Interviewer: The starting design is a 69-residue minibinder against DNA polymerase III subunit psi from the [Pasteurella] aerogenes-[Pasteurella] mairii-[Actinobacillus] rossii complex.

Target: MPVATHIRLIIIAEQEITPQPLLSDILHSLNLQISDCLRIDFDFVPHLNLQHHVDYWLLSDNQEKIDRTLSQCPQVQHQWQSPAWQTLRQSPQAKRQLWQQMQKSH

Starting binder: NSIEKIKKAFVDFLEKIIAILEEKKRKAEEALAKGGSKELEELISILERILSMLYNIVGKYKWLKSINQ

This is the structural model for those sequences.
């Protein structure tokens, strides 16, 4: 699948993350809108066709899945990792660790 | 607590400004759809840049607040 050149972030999650305030807050802190993002599941990564570098955000409670999938991601600029969305929402520690990754790179 | 009240008041003020600018952008987009002009395109572009800056400030505040809760 060709990825449009305006896409700056690919969000990879096991379940679709619907637009919601916390997601918007995170994206806004990166100077992004939801329209700058492509939201896909882990199984779609081998089908990506990119002509430009993009950032990746991988969300899963399974680190082995993250590591395996990241090795397949094309044209990586920055990458950030967190637990699955539901775990992230409920964990101040996970939120803090994600914040630290994003501030370091971005 | 007084520092946090000041931060909240500032962010609430920014959200009011955001609402005003979003309405101006919406009206400019409606006008552009009826008969485009370079002036309207430039206005929309300026509004988008300002809104992006304000969204960033508010988003960082809200995310950091979420981390501490």
């Amino acid at each position: 699948m060709p990825v449009a050149t305006h896409i700056r972030l690919i969000i990879i999650a096991e379940q679709e993350i619907t637009p919601q305030p916390l997601l918007s807050d995170i994206l806004h802190s990166l100077n992004l809108q939801i329209s700058d993002c492509l939201r896909i599941d882990f199984d779609f990564v081998p089908h990506l066709n990119l002509q430009h570098h993009v950032d990746y955000w991988l969300l899963s409670d399974n680190q082995e899945k993250i590591d395996r999938t990241l090795s397949q991601c094309p044209q990586v600029q920055h990458q950030w990792q967190s637990p699955a969305w539901q775990t992230l929402r409920q964990s101040p520690q996970a939120k803090r660790q994600l914040w630290q990754q994003m501030q370091k790179s971005h | 607590n007084s520092i946090e009240k000041i931060k909240k008041a500032f962010v609430d003020f920014l959200e009011k400004i955001i609402a005003i600018l979003e309405e101006k952008k919406r009206k400019a987009e409606e006008a552009l759809a009826k008969g485009g002009s370079k002036e309207l395109e430039e206005l929309i572009s300026i509004l988008e840049r300002i809104l992006s800056m304000l969204y960033n400030i508010v988003g960082k505040y809200k995310w950091l607040k979420s981390i501490n809760q």

How does it sit?

Designer: Its second helix lies across two stretches of the target. Binder Trp63 nestles among target Ile26, Ser29, Leu98, Trp99 and Met102, while binder Lys60, Leu64 and Ile67 also lean on Trp99. Binder Tyr55 and Asn56 meet the region from target His28 to Gln33, and binder Ser66 hydrogen-bonds to target Lys95. All structures and binding changes here come from computational modelling, not measurement.

Interviewer: What happens with Ser52Ala/Gly59Leu?

Designer: Predicted binding is sharply reduced, and no reliable pose emerges. Binder Ser52 only grazed target Asn31, and Gly59 lay against target Asp25, His28 and Ser29. Leucine may not fit where glycine allowed a close approach, though the mutations aren't tested separately.

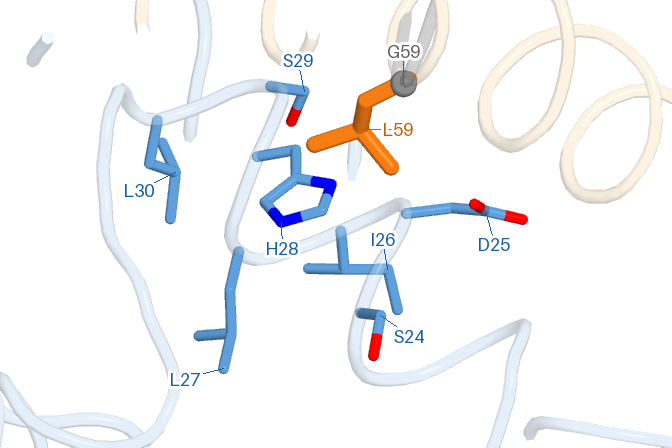
Gly59Leu laid onto the earlier pose near target Asp25, His28 and Ser29, with the old side chain gray, the new one orange and target residues blue. Throughout, dashed lines are the polar contacts of just the one model drawn; the discussion ignores those that don't recur across predictions.

Interviewer: And Ser52Thr/Gly59Asn/Ile67Leu?

Designer: Predicted affinity is far lower, again without a dependable pose. Position 59 once more gains a side chain, which may crowd the target. Leucine also reshapes position 67, where isoleucine fitted against target Lys95, Arg96 and Trp99.

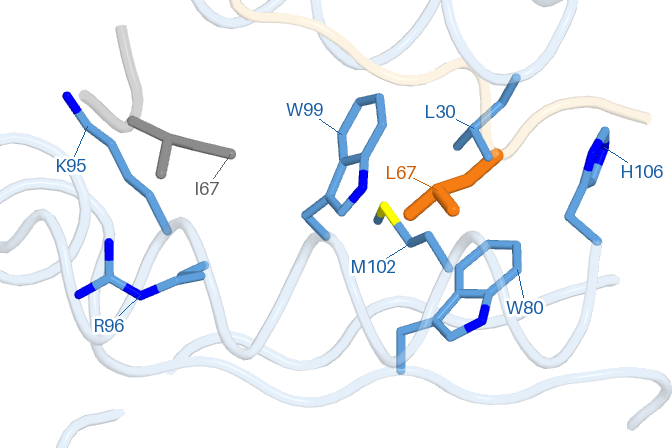
Ile67Leu laid onto the earlier pose beside target Lys95, Arg96 and Trp99.

Interviewer: How does Tyr55Phe/Asn56Ser compare?

Designer: It is predicted to impair binding. Phe55 keeps target His28 but loses Gln33. Asn56 hydrogen-bonded to target Asn31 and the backbone of His28 and Ser29, whereas serine only brushes them here. The lost polar contacts may explain it.

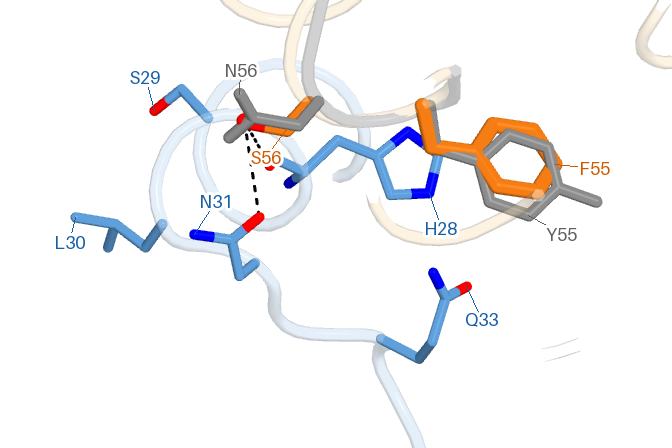
Tyr55Phe/Asn56Ser with target His28, Ser29, Asn31 and Gln33.

Interviewer: What about Lys60Leu/Trp63Arg?

Designer: The predicted effect is strongly negative, and the binder cannot be placed with confidence. Arginine brings a charge to the largely hydrophobic pocket that held Trp63, probably a costly swap. Leucine also replaces the lysine spanning target Ser29 and Trp99.

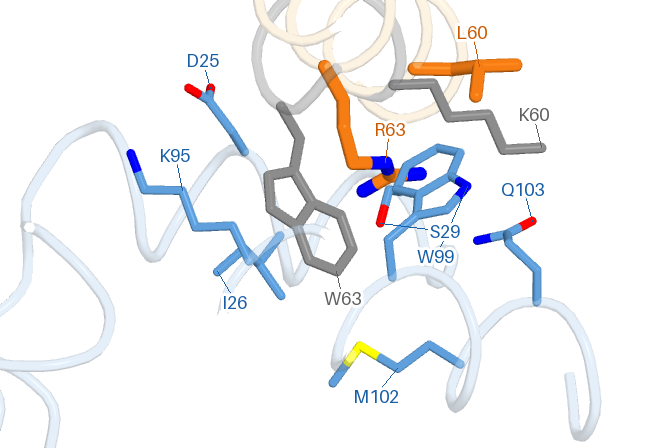
Lys60Leu/Trp63Arg laid onto the earlier pose near target Ile26, Trp99 and Met102.

Interviewer: Take Tyr55Lys/Asn56Gln/Trp63Phe.

Designer: Predicted binding is improved, and this becomes the incumbent. Phe63 keeps target Ile26, Leu98 and Trp99 while giving up Ser29 and Met102. Lys55 rests on target His28, and Gln56 hydrogen-bonds to the target's Ser29 backbone. Binder Ser52 gains a hydrogen bond to target Asn31, while Ser66 loses one to Lys95, keeping its backbone bond. A smaller ring may seat the helix better, but no single mutation can take the credit.

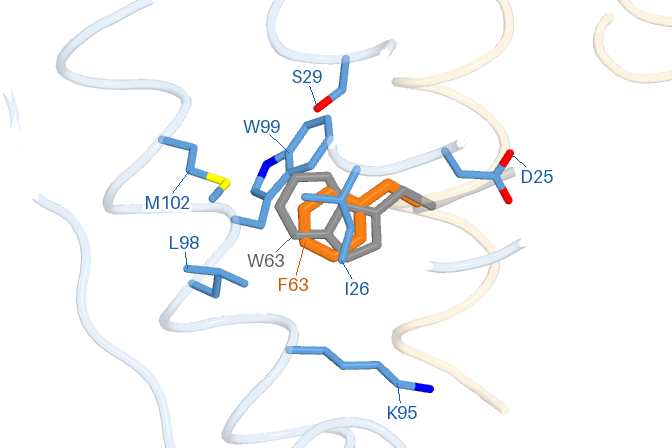
Trp63Phe among target Ile26, Leu98 and Trp99.

Interviewer: From there, Phe63Gly/Leu64Met?

Designer: Predicted affinity is much lower, with no trustworthy pose. Glycine removes the ring from the pocket and tends to destabilize helices, either of which could matter. Methionine meanwhile replaces a leucine that rested on target Trp99.

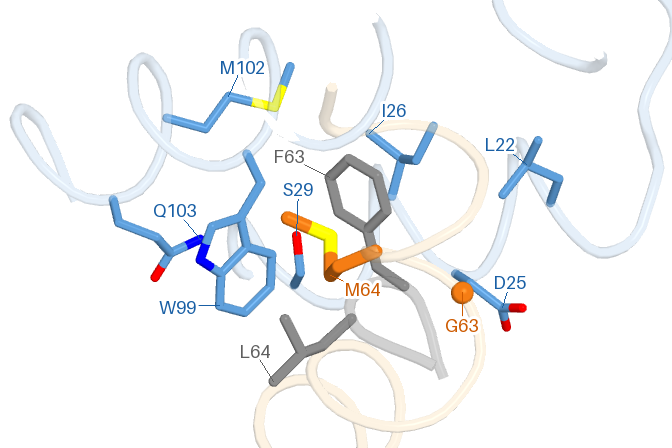
Phe63Gly/Leu64Met laid onto the earlier pose near target Ile26 and Trp99.

Interviewer: What does Lys62Pro/Ile67Thr do?

Designer: It is predicted to impair binding severely, leaving the pose uncertain. Proline probably disrupts the helix where Lys62 touched target Asp25. Threonine offers less nonpolar surface than isoleucine to target Trp99 and the carbon chains of Lys95 and Arg96.

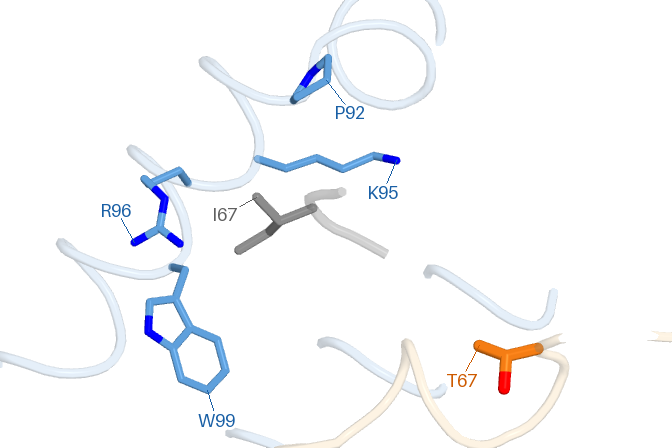
Ile67Thr laid onto the earlier pose beside target Lys95, Arg96 and Trp99.

Interviewer: And Lys16Ile/Phe63Trp?

Designer: Predicted binding is greatly reduced. Trp63 keeps the phenylalanine's partners and adds target Leu22, while position 16, on the binder's first helix, has no steady target contact before or after. The contacts don't explain the drop.

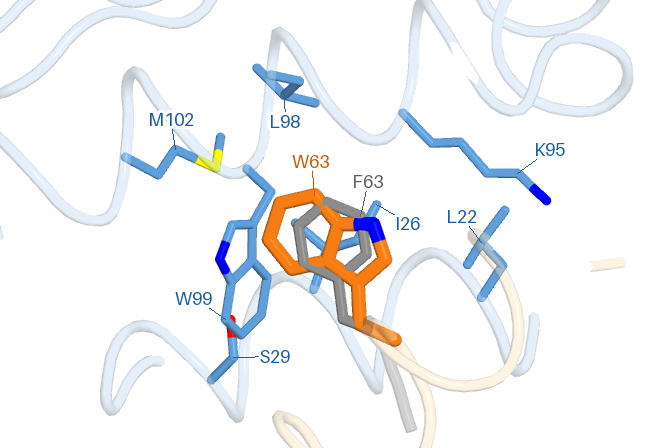
Phe63Trp among target Leu22, Ile26, Leu98 and Trp99.

Interviewer: How about Lys55Arg/Phe63Tyr/Ser66Arg?

Designer: The predicted effect is negative. Arg55 adds a hydrogen bond to target Gln33. Tyr63 hydrogen-bonds to the backbone of target Lys95 and Trp99 but leaves Leu98. Arg66 reaches target Pro21 and Leu22 and forms a salt bridge with Asp25, losing the backbone bond to Lys95. Perhaps the new bonds don't repay the cost of shedding water.

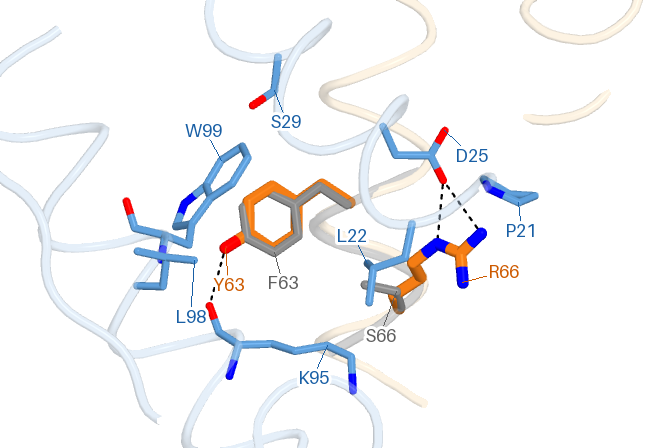
Phe63Tyr/Ser66Arg with target Leu22, Asp25, Lys95 and Trp99.

Interviewer: What comes of Lys60Glu/Gln69Tyr?

Designer: Predicted affinity is far lower, and no convincing pose is found. Glutamate reverses the charge and shortens the carbon chain lying against target Trp99. Terminal Gln69 only skimmed target Pro92, so position 60 is the likelier cause.

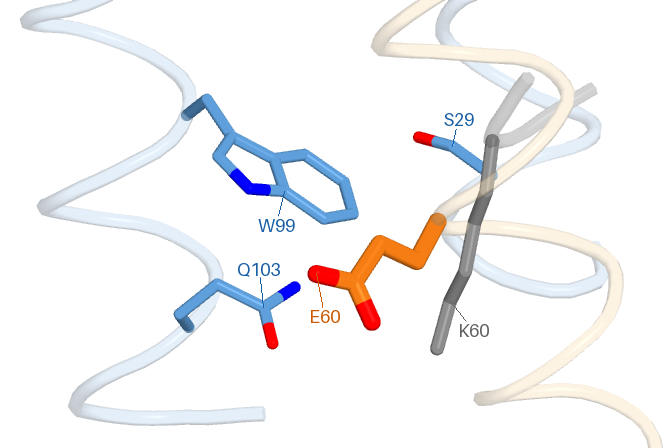
Lys60Glu near target Ser29, Trp99 and Gln103.

Interviewer: And Lys55Arg/Lys62Arg/Phe63Tyr?

Designer: Predicted binding is essentially unchanged, so the incumbent stays. Arg55 and Tyr63 repeat their earlier contacts, and Arg62 turns simple contact with target Asp25 into a salt bridge. Compared with the Ser66Arg combination, this suggests arginine is better accommodated at 62 than at 66.

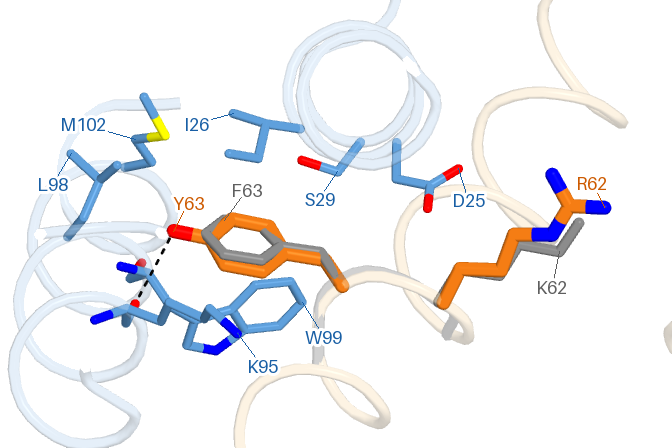
Lys62Arg/Phe63Tyr with target Asp25, Ile26, Lys95 and Trp99.

Interviewer: What about Gln56Ser/Leu64Val?

Designer: This is predicted to improve binding and becomes the incumbent. Ser56 keeps the hydrogen bond to the target's Ser29 backbone despite losing glutamine's packing, and Val64 still touches target Trp99. Binder Ser52 adds a backbone hydrogen bond to target Asn31. Smaller side chains may let the helix settle closer. Serine at 56 was earlier part of a losing pair, so its neighbours may matter.

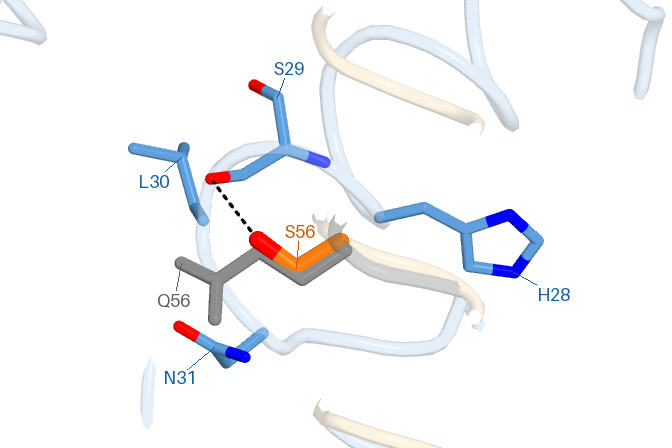
Gln56Ser beside target His28, Ser29 and Asn31.

Interviewer: From that design, Ser56Asn/Lys62Tyr?

Designer: The predicted effect is heavily negative. The pose shifts: Tyr62 moves from target Asp25 to His28 and Ser29, and Asn56 abandons Ser29, just grazing Gln103. Binder Glu15 takes over target His28 from Lys55, and Ser52 loses its bonds to Asn31. Asparagine fitted the starting design, so tyrosine may drive the shift, but that is uncertain.

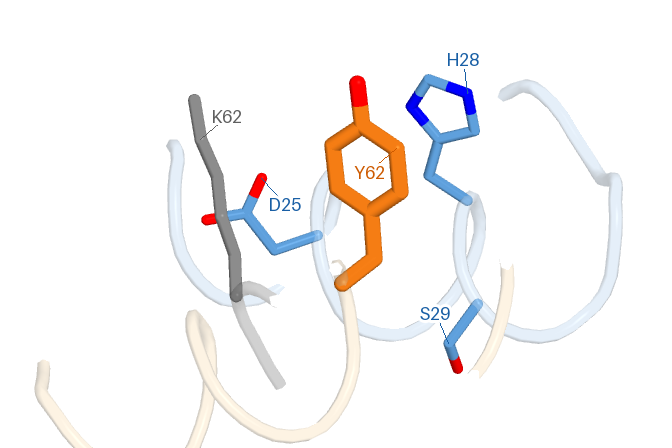
Lys62Tyr with target Asp25, His28 and Ser29.

Interviewer: How does Gly59Ser/Lys60Pro/Asn68Thr fare?

Designer: Predicted binding is drastically reduced, with no settled pose. Proline removes the lysine from target Trp99 and probably kinks the helix, while serine adds bulk at the close approach of position 59. Binder Asn68 had only slight contact with target Arg96.

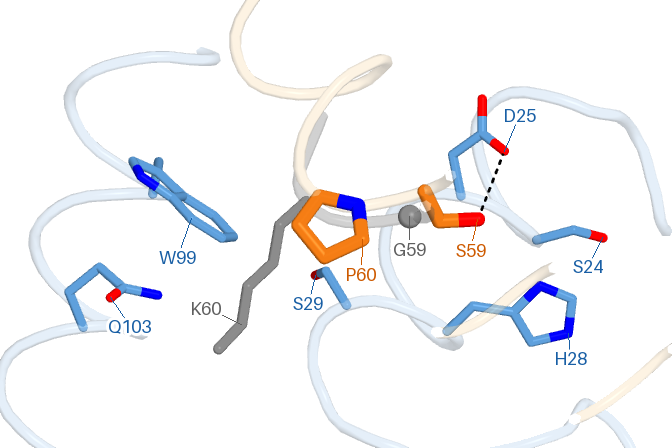
Gly59Ser/Lys60Pro laid onto the earlier pose near target Asp25, Ser29 and Trp99.

Interviewer: And Ser52Pro/Met53Ala/Phe63Tyr?

Designer: Predicted affinity is lower. Proline has neither a hydroxyl nor a backbone NH, and position 52 stops hydrogen-bonding to target Asn31. Binder Ser56 also loses its bond to target Ser29. Position 53 stays marginal, and Tyr63 behaves as before, so the weakened polar contacts are a plausible cause.

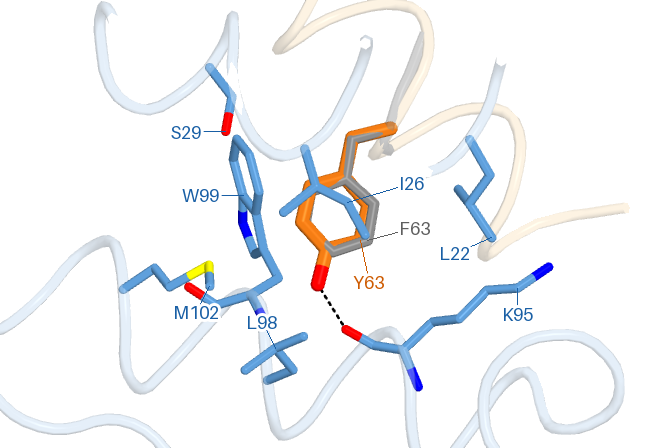
Phe63Tyr among target Ile26, Lys95, Leu98 and Trp99.

Interviewer: What happens with Val64Tyr/Ile67Glu?

Designer: It is predicted to impair binding greatly. Tyr64 still meets target Trp99, and Glu67 keeps Lys95, Arg96 and Trp99 but loses the incumbent's contact with Pro92. No salt bridge forms, suggesting this site wants nonpolar surface despite its basic residues. Farther away, binder Ser52 loses its backbone bond, and Ser56 switches from target Ser29 to His28.

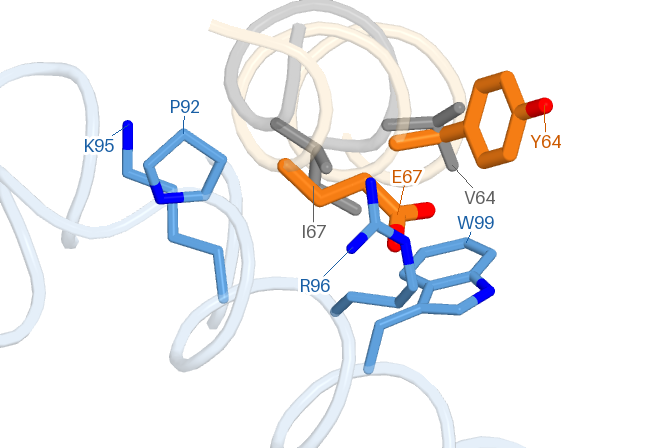
Val64Tyr/Ile67Glu with target Pro92, Lys95, Arg96 and Trp99.

Interviewer: Take Ser56Glu/Lys60Ser/Ile67Gln.

Designer: The predicted effect is strongly negative, and the pose is unresolved. Glutamate cannot donate the hydrogen bond serine gave the target's Ser29 backbone. The changes at 60 and 67 probably also strip nonpolar cover from target Trp99.

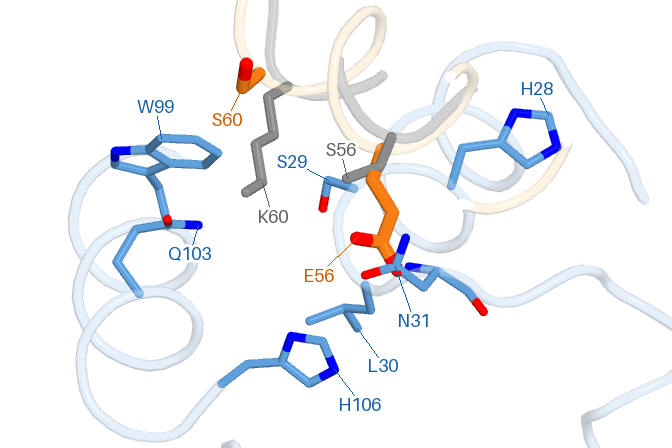
Ser56Glu/Lys60Ser laid onto the earlier pose near target Ser29, Asn31 and Trp99.

Interviewer: And Lys55Thr/Lys60Gln?

Designer: Predicted affinity is much lower. Thr55 scarcely reaches target His28, Gln60 keeps target Ser29 but loses Trp99, and binder Ser52 loses its backbone bond to Asn31. Both lysines seem useful for laying long chains against aromatic rings.

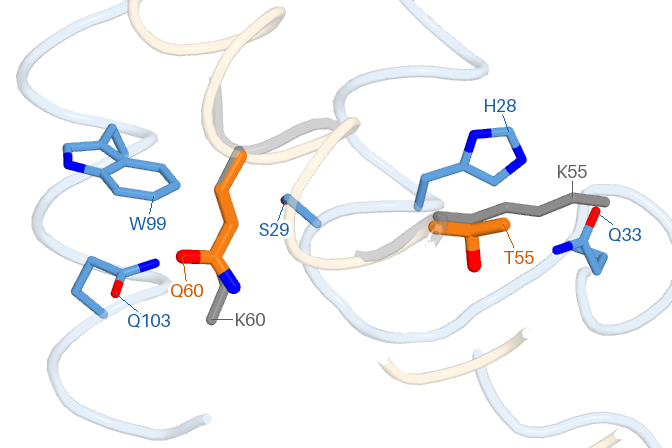
Lys55Thr/Lys60Gln with target His28, Ser29, Gln33 and Trp99.

Interviewer: Which design is best overall?

Designer: The one carrying Tyr55Lys/Asn56Ser/Trp63Phe/Leu64Val. Its predicted affinity is far higher than the starting design's, and its modelled interface is confident.

Final binder: NSIEKIKKAFVDFLEKIIAILEEKKRKAEEALAKGGSKELEELISILERILSMLKSIVGKYKFVKSINQ

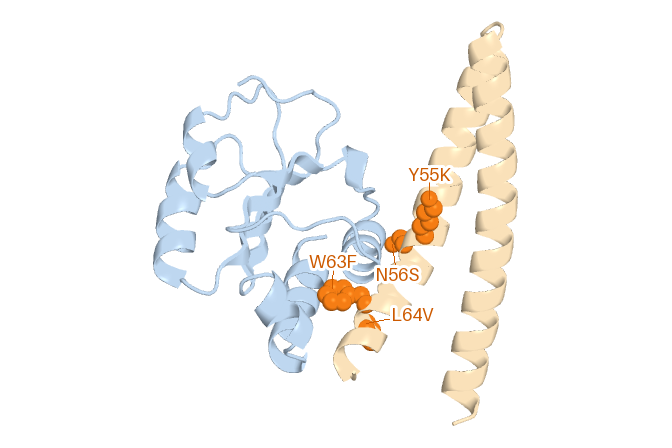
The whole final complex, with the target pale blue, the binder pale orange and side chains that differ from the start as orange spheres.

Interviewer: So what does this target want from a binder?

Designer: The predictions favor an unbroken helix with phenylalanine at 63 against target Ile26, Leu98 and Trp99, though tyrosine can be tolerated. Around Trp99, they favor lysine at 60, a modest hydrophobic residue such as valine at 64, and isoleucine at 67. Serines at 52 and 56 supply hydrogen bonds to target Asn31 and Ser29, and the backbone at 66 bonds to Lys95. Long basic side chains suit 55, over target His28, and 62, beside Asp25.

Since the mutations all came in groups, the warnings are inferences. The predictions argue against any side chain at 59, proline in the binding helix, an emptied or charged pocket at 63, polar residues at 67 and replacing Lys60. Extra hydrogen bonds and salt bridges do not by themselves raise predicted affinity.